# Mutating a nanobody against the sulfurtransferase TusA

The target is TusA from Thermaceae: MANVPTPDAVLEATEAAGYEGAICATLTPLIRRRLDDLASGQVLEIRTDDQSARLDVPSWCRLSGNPLVATLEEGPLIRFLIRKK

The starting nanobody, numbered sequentially along its chain: QVQLQESGGGLVQAGGSLRLSCAASGRTFSDFTVGWFRQAPGKEREFVATVLFSTGYEVYADFVKGRFTLSRDNAKNMVYLQMNSLKPEDTAVYYCGAGDPYFVSRNPKGYDYWGQGTQVTVSS

Computed backbone of the complex, before any changes:
């Protein structure tokens, strides 16, 4: 089992939290903004139930240079852990 | 616009308890994530605890070790930090901060609004 780091911040982009944004249009700009609040090496966790994120978040991590260090799934919930470069 | 006001600080003996309160005016706490931070003289503001009220996700700093508990009273628009088993090391000014309702953070930069703080002093 891979070690899952403790996040320094969590963005809750789920229906339960009342999040209504479209994943592609709103999530990755928000991820960038929240990573800007972190120091290099710190971890942001993204929680989402939008299945399009399975492709969008890993692609953004590759393009932005912020490593995706874990992806965890629990039913419709997806948790991405991204390390700030 | 929201304004935050901390209260409940004071002088307490080691091992004692205090309950800090954070009151909001202008907007309800259901519109915000709330975090507690503290600052001792000569140090940077340090994360204590935060909660994402929409889902109940709570995060506590490691030094808390079960001694502090977050709660809220929606009717009074109040968030509380119950502090038990206080130690001299807990001496600081305690601040509440409010930020985006979808985002919790251990960093002060994640919060947009701050109160003026309440002093907690723990004597040995």
């Amino acid at each position: 089992m891979a070690n899952v780091p403790t996040p320094d911040a969590v963005l809750e982009a789920t229906e339960a939290a009342g999040y209504e944004g479209a994943i592609c249009a709103t999530l990755t700009p928000l991820i960038r903004r929240r990573l800007d609040d972190l120091a290099s090496g710190q971890v942001l966790e993204i929680r989402t139930d939008d299945q399009s994120a399975r492709l969008d978040v890993p692609s953004w991590c590759r393009l932005s240079g912020n490593p995706l260090v874990a992806t965890l799934e629990e039913g419709p919930l997806i948790r991405f852990l991204i390390r700030k470069k | 616009q929201v304004q935050l006001q901390e209260s409940g600080g004071g002088l307490v003996q080691a091992g004692g308890s205090l309950r800090l309160s954070c009151a909001a005016s202008g907007r309800t706490f259901s519109d915000f994530t709330v975090g507690w931070f503290r600052q001792a003289p000569g140090k940077e503001r340090e994360f204590v605890a935060t909660v994402l009220f929409s889902t109940g996700y709570e995060v506590y700093a490691d030094f808390v070790k079960g001694r502090f508990t977050l709660s809220r009273d929606n009717a009074k628009n109040m968030v509380y930090l119950q502090m038990n088993s206080l130690k001299p090391e807990d001496t600081a000014v305690y601040y509440c901060g409010a930020g985006d309702p979808y985002f919790v953070s251990r960093n002060p930069k994640g919060y947009d609004y701050w109160g003026q703080g309440t002093q907690v002093t723990v004597s040995s």

Every structure here, and every gain, loss or lack of change in binding, is computed rather than measured.

## Round 1: Y102P, S105T and N107D

All three mutations lie in the binder's CDR3. Y102 pairs its backbone with target E12, hydrogen-bonds to G18 and rests against A17, G18 and Y19. Binder S105 grazes target D8 and A9, while N107 hydrogen-bonds to target Q42.

The predicted change in binding is a large decrease, and no reliable pose emerges. Proline lacks an amide hydrogen and may disrupt the backbone pairing, although its effect is not isolated.

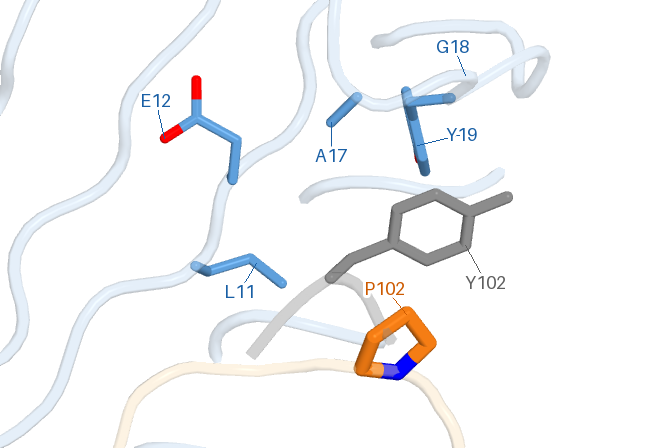
Y102P overlaid on the starting pose near target E12, G18 and Y19, with the old side chain gray, the new one orange and target residues blue. The close-ups each come from a single predicted structure, whose polar contacts are dashed; the description keeps to bonds found in a majority of the models.

## Round 2: F103Y

In CDR3, F103 lies against target A9, V10, L11 and R34. The mutation adds a hydroxyl to its ring.

The variant's predicted affinity increases, making it the current lead. Tyrosine touches the same residues, so the contacts do not explain the gain, though a hydroxyl may suit the polar edge of this patch.

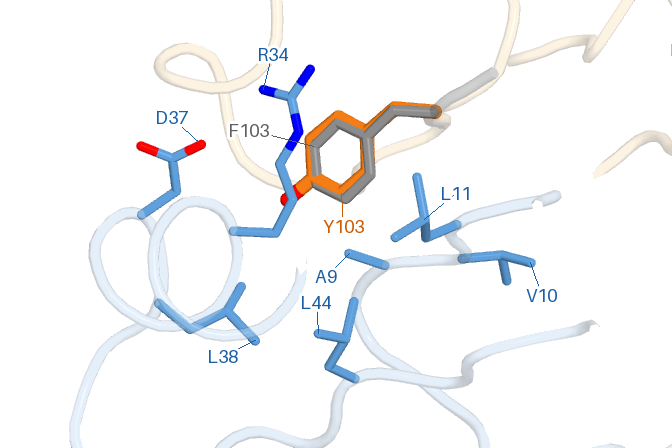
F103Y beside target A9, V10, L11 and R34.

## Round 3: L52V, Y57K and Y103R

In CDR2, L52 and Y57 touch target E12 and V10 respectively, while Y103 in CDR3 covers the patch around target L11.

With these mutations in place, the nanobody is expected to bind far worse, and its placement becomes uncertain. An arginine facing target R34 could be repelled, but the CDR2 changes may also contribute.

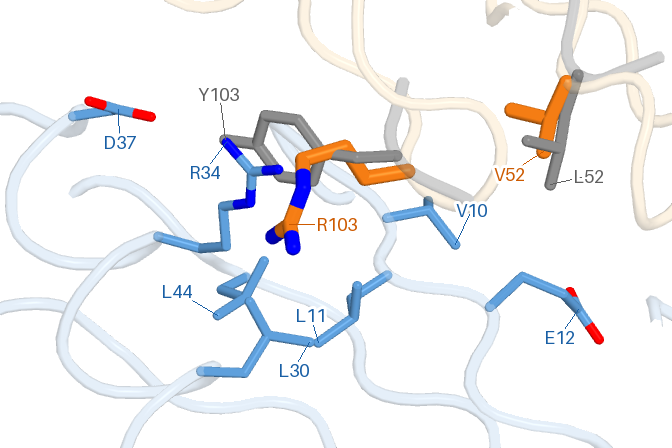
Y103R and L52V overlaid on the lead's pose near target V10, L11, E12 and R34.

## Round 4: V104A

V104 in CDR3 both packs against target V10 and hydrogen-bonds to it, backbone to backbone. Alanine trims the side chain to a methyl.

The computed effect on binding is an increase, and V104A joins the current lead. The backbone bond survives, while both this position and binder Y57 stop packing against target V10. A smaller residue may let the paired backbones settle more comfortably.

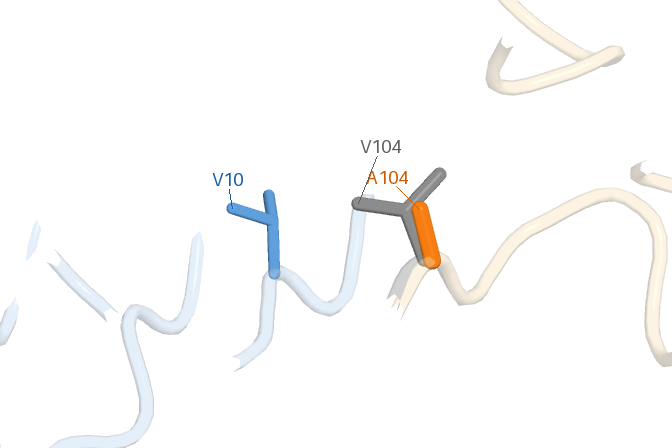
V104A beside target V10.

## Round 5: Y102W

Binder Y102 pairs with the backbone of target E12, hydrogen-bonds to G18 and leans on G18 and Y19. Tryptophan enlarges its ring.

Modelled affinity falls sharply, and no dependable complex is found. The rigid indole may not fit where the backbone pairing holds it.

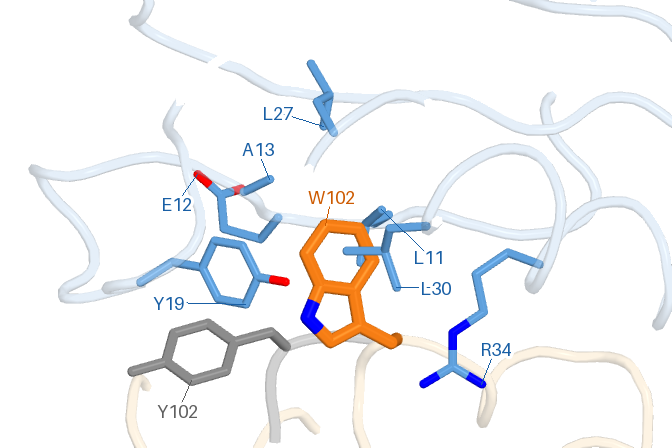
Y102W overlaid on the lead's pose near target E12, Y19 and L30.

## Round 6: S54V, Y57S and Y102R

In CDR2, S54 only brushes target E12 and A17, and Y57 brushes target R47. In CDR3, Y102 engages target E12, G18 and Y19.

So mutated, the nanobody is predicted to bind better, and all three changes enter the current lead. V54 now packs against target E12 and A17, and S57 makes no lasting contact. R102 keeps only the backbone bond to target E12, so an aromatic ring appears dispensable here. The valine's packing may supply the gain, but this round cannot apportion credit.

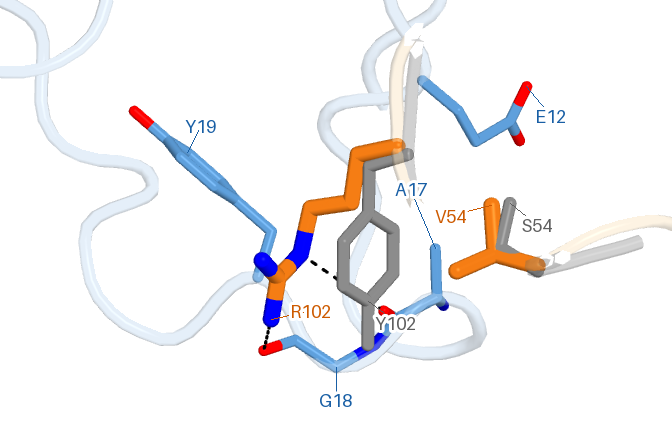
Y102R and S54V beside target E12, A17, G18 and Y19.

## Round 7: V54L, Y103G and R106T

Binder V54 sits against target E12 and A17, and Y103 against the target's L11 patch. R106 in CDR3 touches target D8 and pairs with its backbone.

The predicted result is a steep loss of binding, with no settled pose. Removal of the tyrosine ring is a likely cause, though the other mutations may add to it.

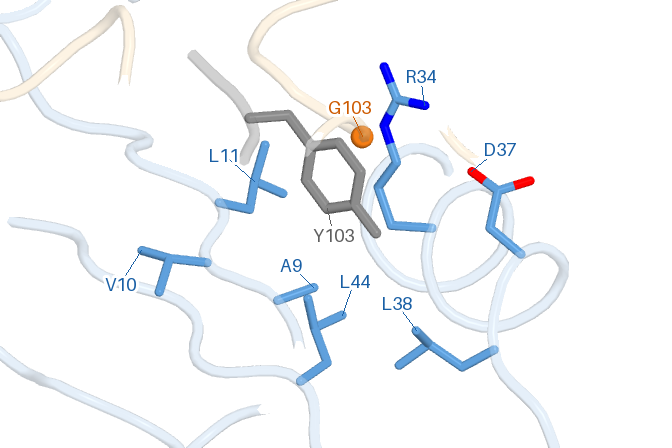
Y103G overlaid on the lead's pose near target A9, V10, L11 and R34.

## Round 8: F29L, A104E and K109R

F29 in CDR1 has no stable contact with the target. In CDR3, A104 bonds to the backbone of target V10, and K109 rests on target D37.

This variant's computed affinity decreases. Yet E104 adds packing against target V10, R109 gains hydrogen bonds to the target backbone at D36 and D37, and binder R106 gains one at target P7. The contacts do not explain the loss; partly burying a glutamate may cost more than they return.

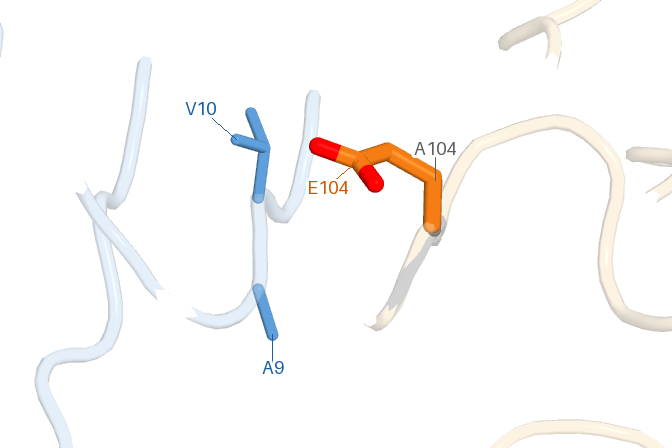
A104E beside target A9 and V10.

## Round 9: V54S, Y103F and A104V

Three binder positions revert to their starting residues: V54, which touches target E12 and A17; Y103, on the target's L11 patch; and A104, paired with target V10.

With these reversions, the nanobody is expected to bind much more weakly. F103 and V104 preserve their predecessors' contacts, but S54 only skims target A17, and binder T55 loses target E12. The result agrees with rounds 2 and 4 and suggests that CDR2 packing also matters.

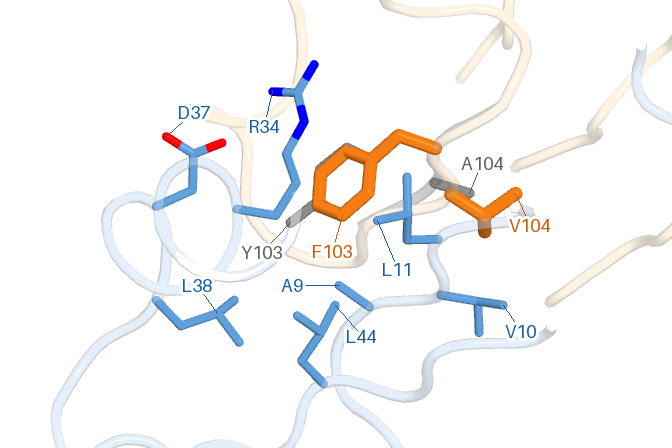
Y103F and A104V beside target A9, V10, L11 and R34.

## Round 10: D100V

D100 in CDR3 forms a salt bridge with target R34. Valine replaces the carboxylate with a nonpolar branch.

The modelled change is a large drop in binding, and the nanobody cannot be placed with confidence. The charge pair probably anchors the loop, perhaps also steadying target R34 beside binder Y103.

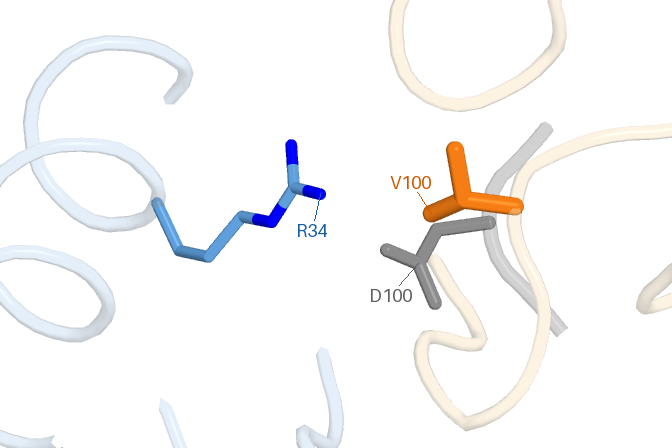
D100V beside target R34.

## Round 11: Y103L

Binder Y103 spans target A9, V10, L11 and R34. Leucine is hydrophobic but has no ring.

The variant's predicted affinity declines. Leucine retains target L11 and R34 but loses A9 and V10, suggesting that covering the whole patch takes a broad, flat side chain.

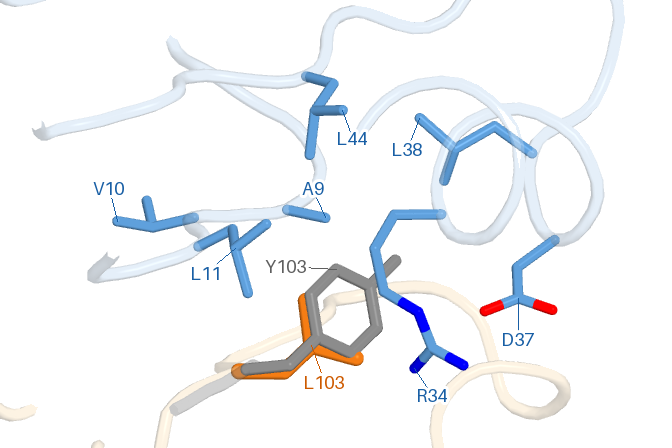
Y103L beside target A9, V10, L11 and R34.

## Round 12: N107T

Binder N107 hydrogen-bonds to target Q42 and the backbone of D37. Threonine is also polar, with a shorter reach.

With N107T, the nanobody is predicted to bind about as well, and the current lead keeps asparagine. T107 only grazes target D37, L38 and Q42. The lost hydrogen bonds seem to be worth little, perhaps because water replaces them.

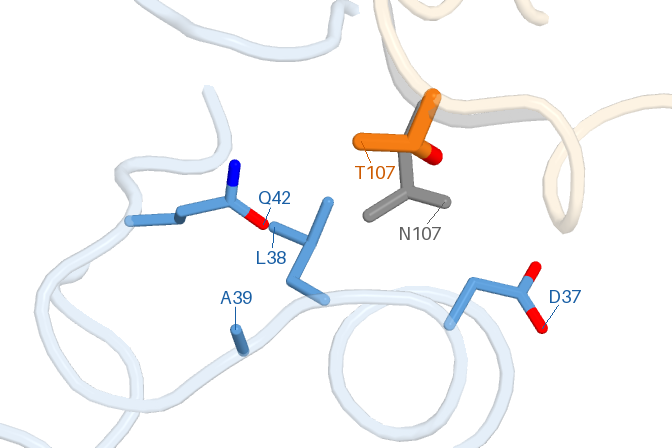
N107T beside target D37, L38 and Q42.

## Round 13: Y103G

This mutation alone removes the binder side chain that covers target A9, V10, L11 and R34.

Computed binding drops steeply, leaving no trustworthy pose. Lost packing and a looser loop are both plausible causes, and this change would suffice to explain round 7.

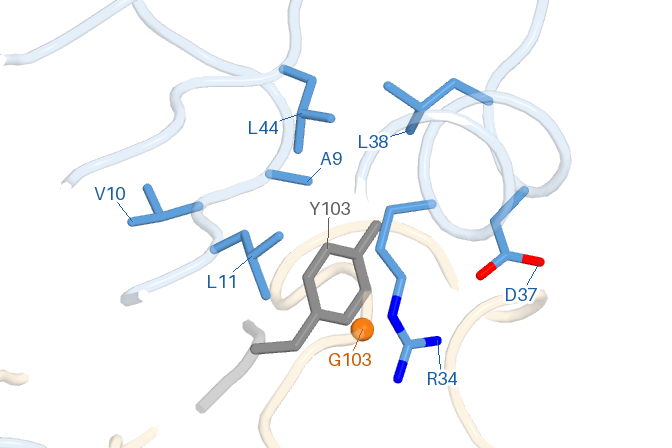
Y103G overlaid on the lead's pose near target A9, V10, L11 and R34.

## Round 14: L52R, R106T and N107Q

Binder L52 lightly touches target V10 and E12, R106 pairs with target D8, and N107 bonds to target D37 and Q42.

The variant's expected affinity is far lower. R52 forms a salt bridge with target E12, T106 adds a hydrogen bond to target D8, and Q107 trades its hydrogen bonds for packing against target Q42. Binder V54 loses its contact with E12, so the new bridge may displace useful packing, though no single cause is established.

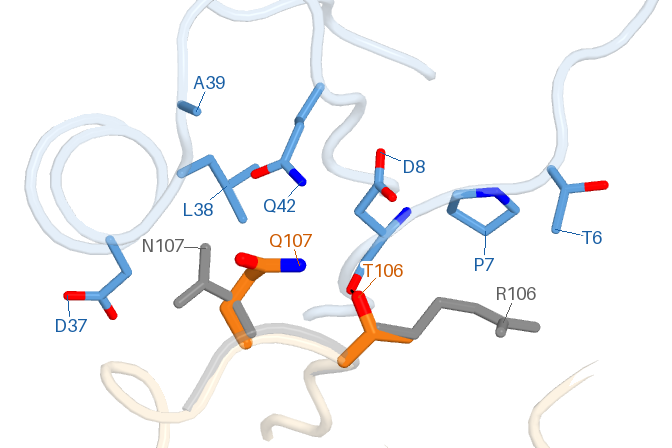
N107Q and R106T beside target D8, D37 and Q42.

## Round 15: V54L, A104L and N107D

Binder V54 meets target E12 and A17, A104 pairs with target V10, and N107 bonds to target D37 and Q42.

Carrying these mutations, the nanobody binds far worse in the model. L104 packs against target V10, and binder L52 and T55 gain contacts. However, L54 keeps only target A17, D107 disengages, Y103 loses target V10 and K109 loses target D37. The leucines may shift the loops, and target D37 may repel the new aspartate.

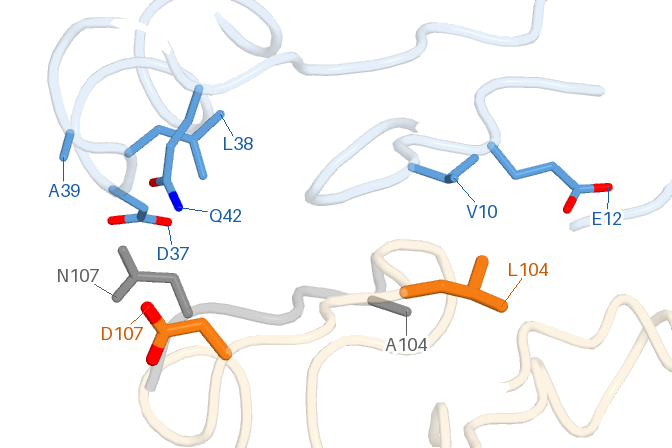
A104L and N107D beside target V10, D37 and Q42.

## Round 16: S105H

S105 in CDR3 makes only glancing contact with target D8, A9 and L38. Histidine puts a ring there.

The predicted effect is a large decrease in binding, with no well-defined pose. Lying between two residues that pair with the target's backbone, this position may have little spare room.

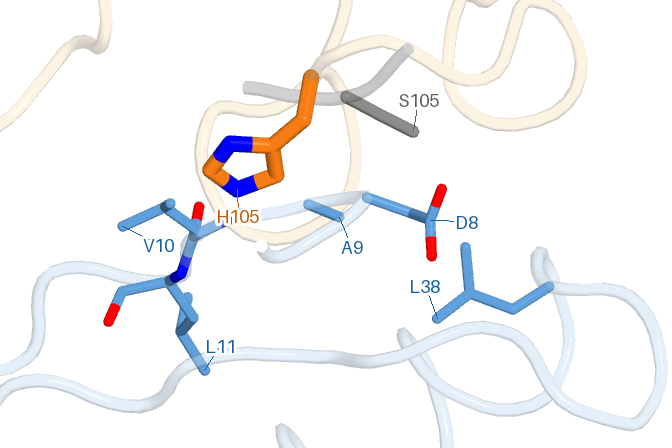
S105H overlaid on the lead's pose near target D8, A9 and L38.

## Round 17: Y103K

A flexible, positively charged chain replaces the binder ring lying on target A9, V10, L11 and R34.

Modelled affinity falls greatly, and the binding geometry is unresolved. As with arginine, the charge probably suits neither the nonpolar patch nor target R34.

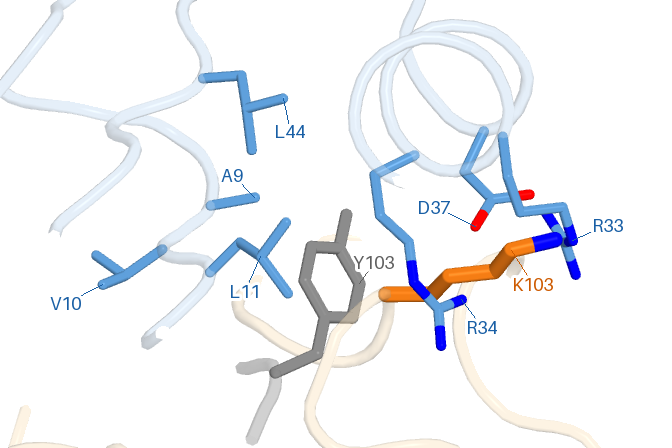
Y103K overlaid on the lead's pose near target V10, L11 and R34.

## Round 18: A104G

Binder A104 engages target V10 through its backbone. Glycine removes its methyl group.

With A104G in place, the nanobody is expected to bind far worse. The backbone bond persists and binder L52 gains target V10, but V54 loses target E12. Glycine's flexibility may make the paired conformation costlier to hold.

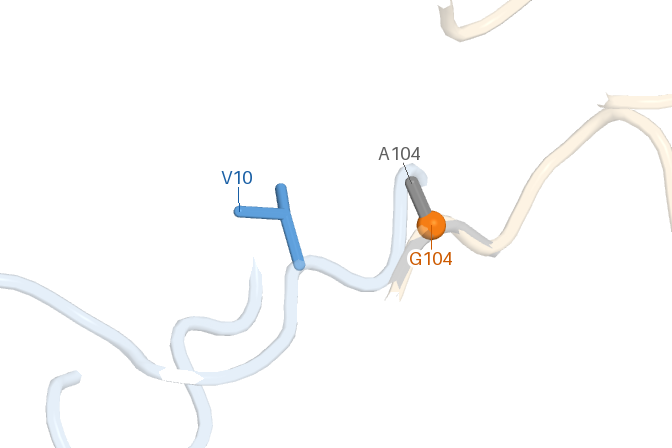
A104G beside target V10.

## Round 19: L52W

L52 in CDR2 just reaches target V10 and E12. Tryptophan offers a much larger surface.

The computed change is a large loss of binding, and no convincing pose results. The indole may be too bulky for the space beside the target strand.

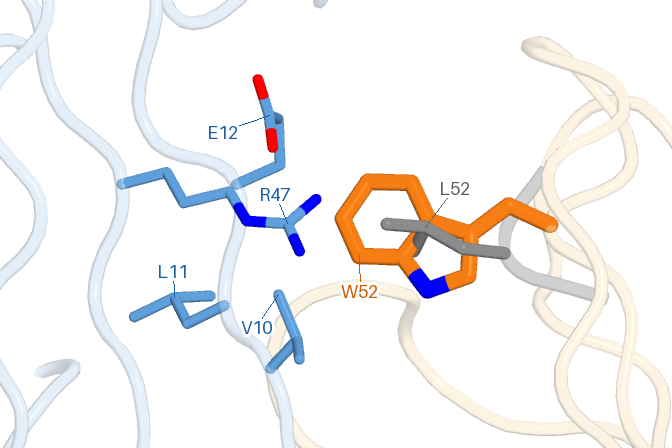
L52W overlaid on the lead's pose near target V10, E12 and R47.

## The resulting design

The best design is the lead from round 6, carrying S54V, Y57S, Y102R, F103Y and V104A. It is predicted to bind far better than the start, with a confidently modelled interface.

Its sequence: QVQLQESGGGLVQAGGSLRLSCAASGRTFSDFTVGWFRQAPGKEREFVATVLFVTGSEVYADFVKGRFTLSRDNAKNMVYLQMNSLKPEDTAVYYCGAGDPRYASRNPKGYDYWGQGTQVTVSS

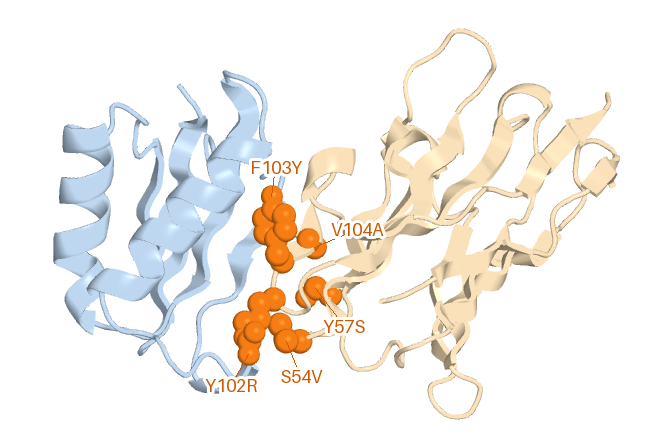
The whole final complex, with the target pale blue, the binder pale orange and the side chains that differ from the start as orange spheres.

## What TusA wants from a binder

The predictions favor a CDR3 that runs along the target's strand, with the backbones of binder positions 102, 104 and 106 bonded to target E12, V10 and D8. They favor aspartate at 100 to meet target R34, and an aromatic ring at 103, preferably tyrosine, across target A9, V10, L11 and R34. Alanine does best among the residues tried at 104. Valine at 54 and arginine at 102 belong to a favorable combination, while 107 accepts asparagine or threonine.

The models disfavor lysine or loss of the ring at 103, glycine at 104, valine at 100, histidine at 105 and tryptophan at 52 or 102. Extra contacts alone do not ensure better predicted binding, which seems to depend more on side chains that let the backbone pairing and the packing around it coexist.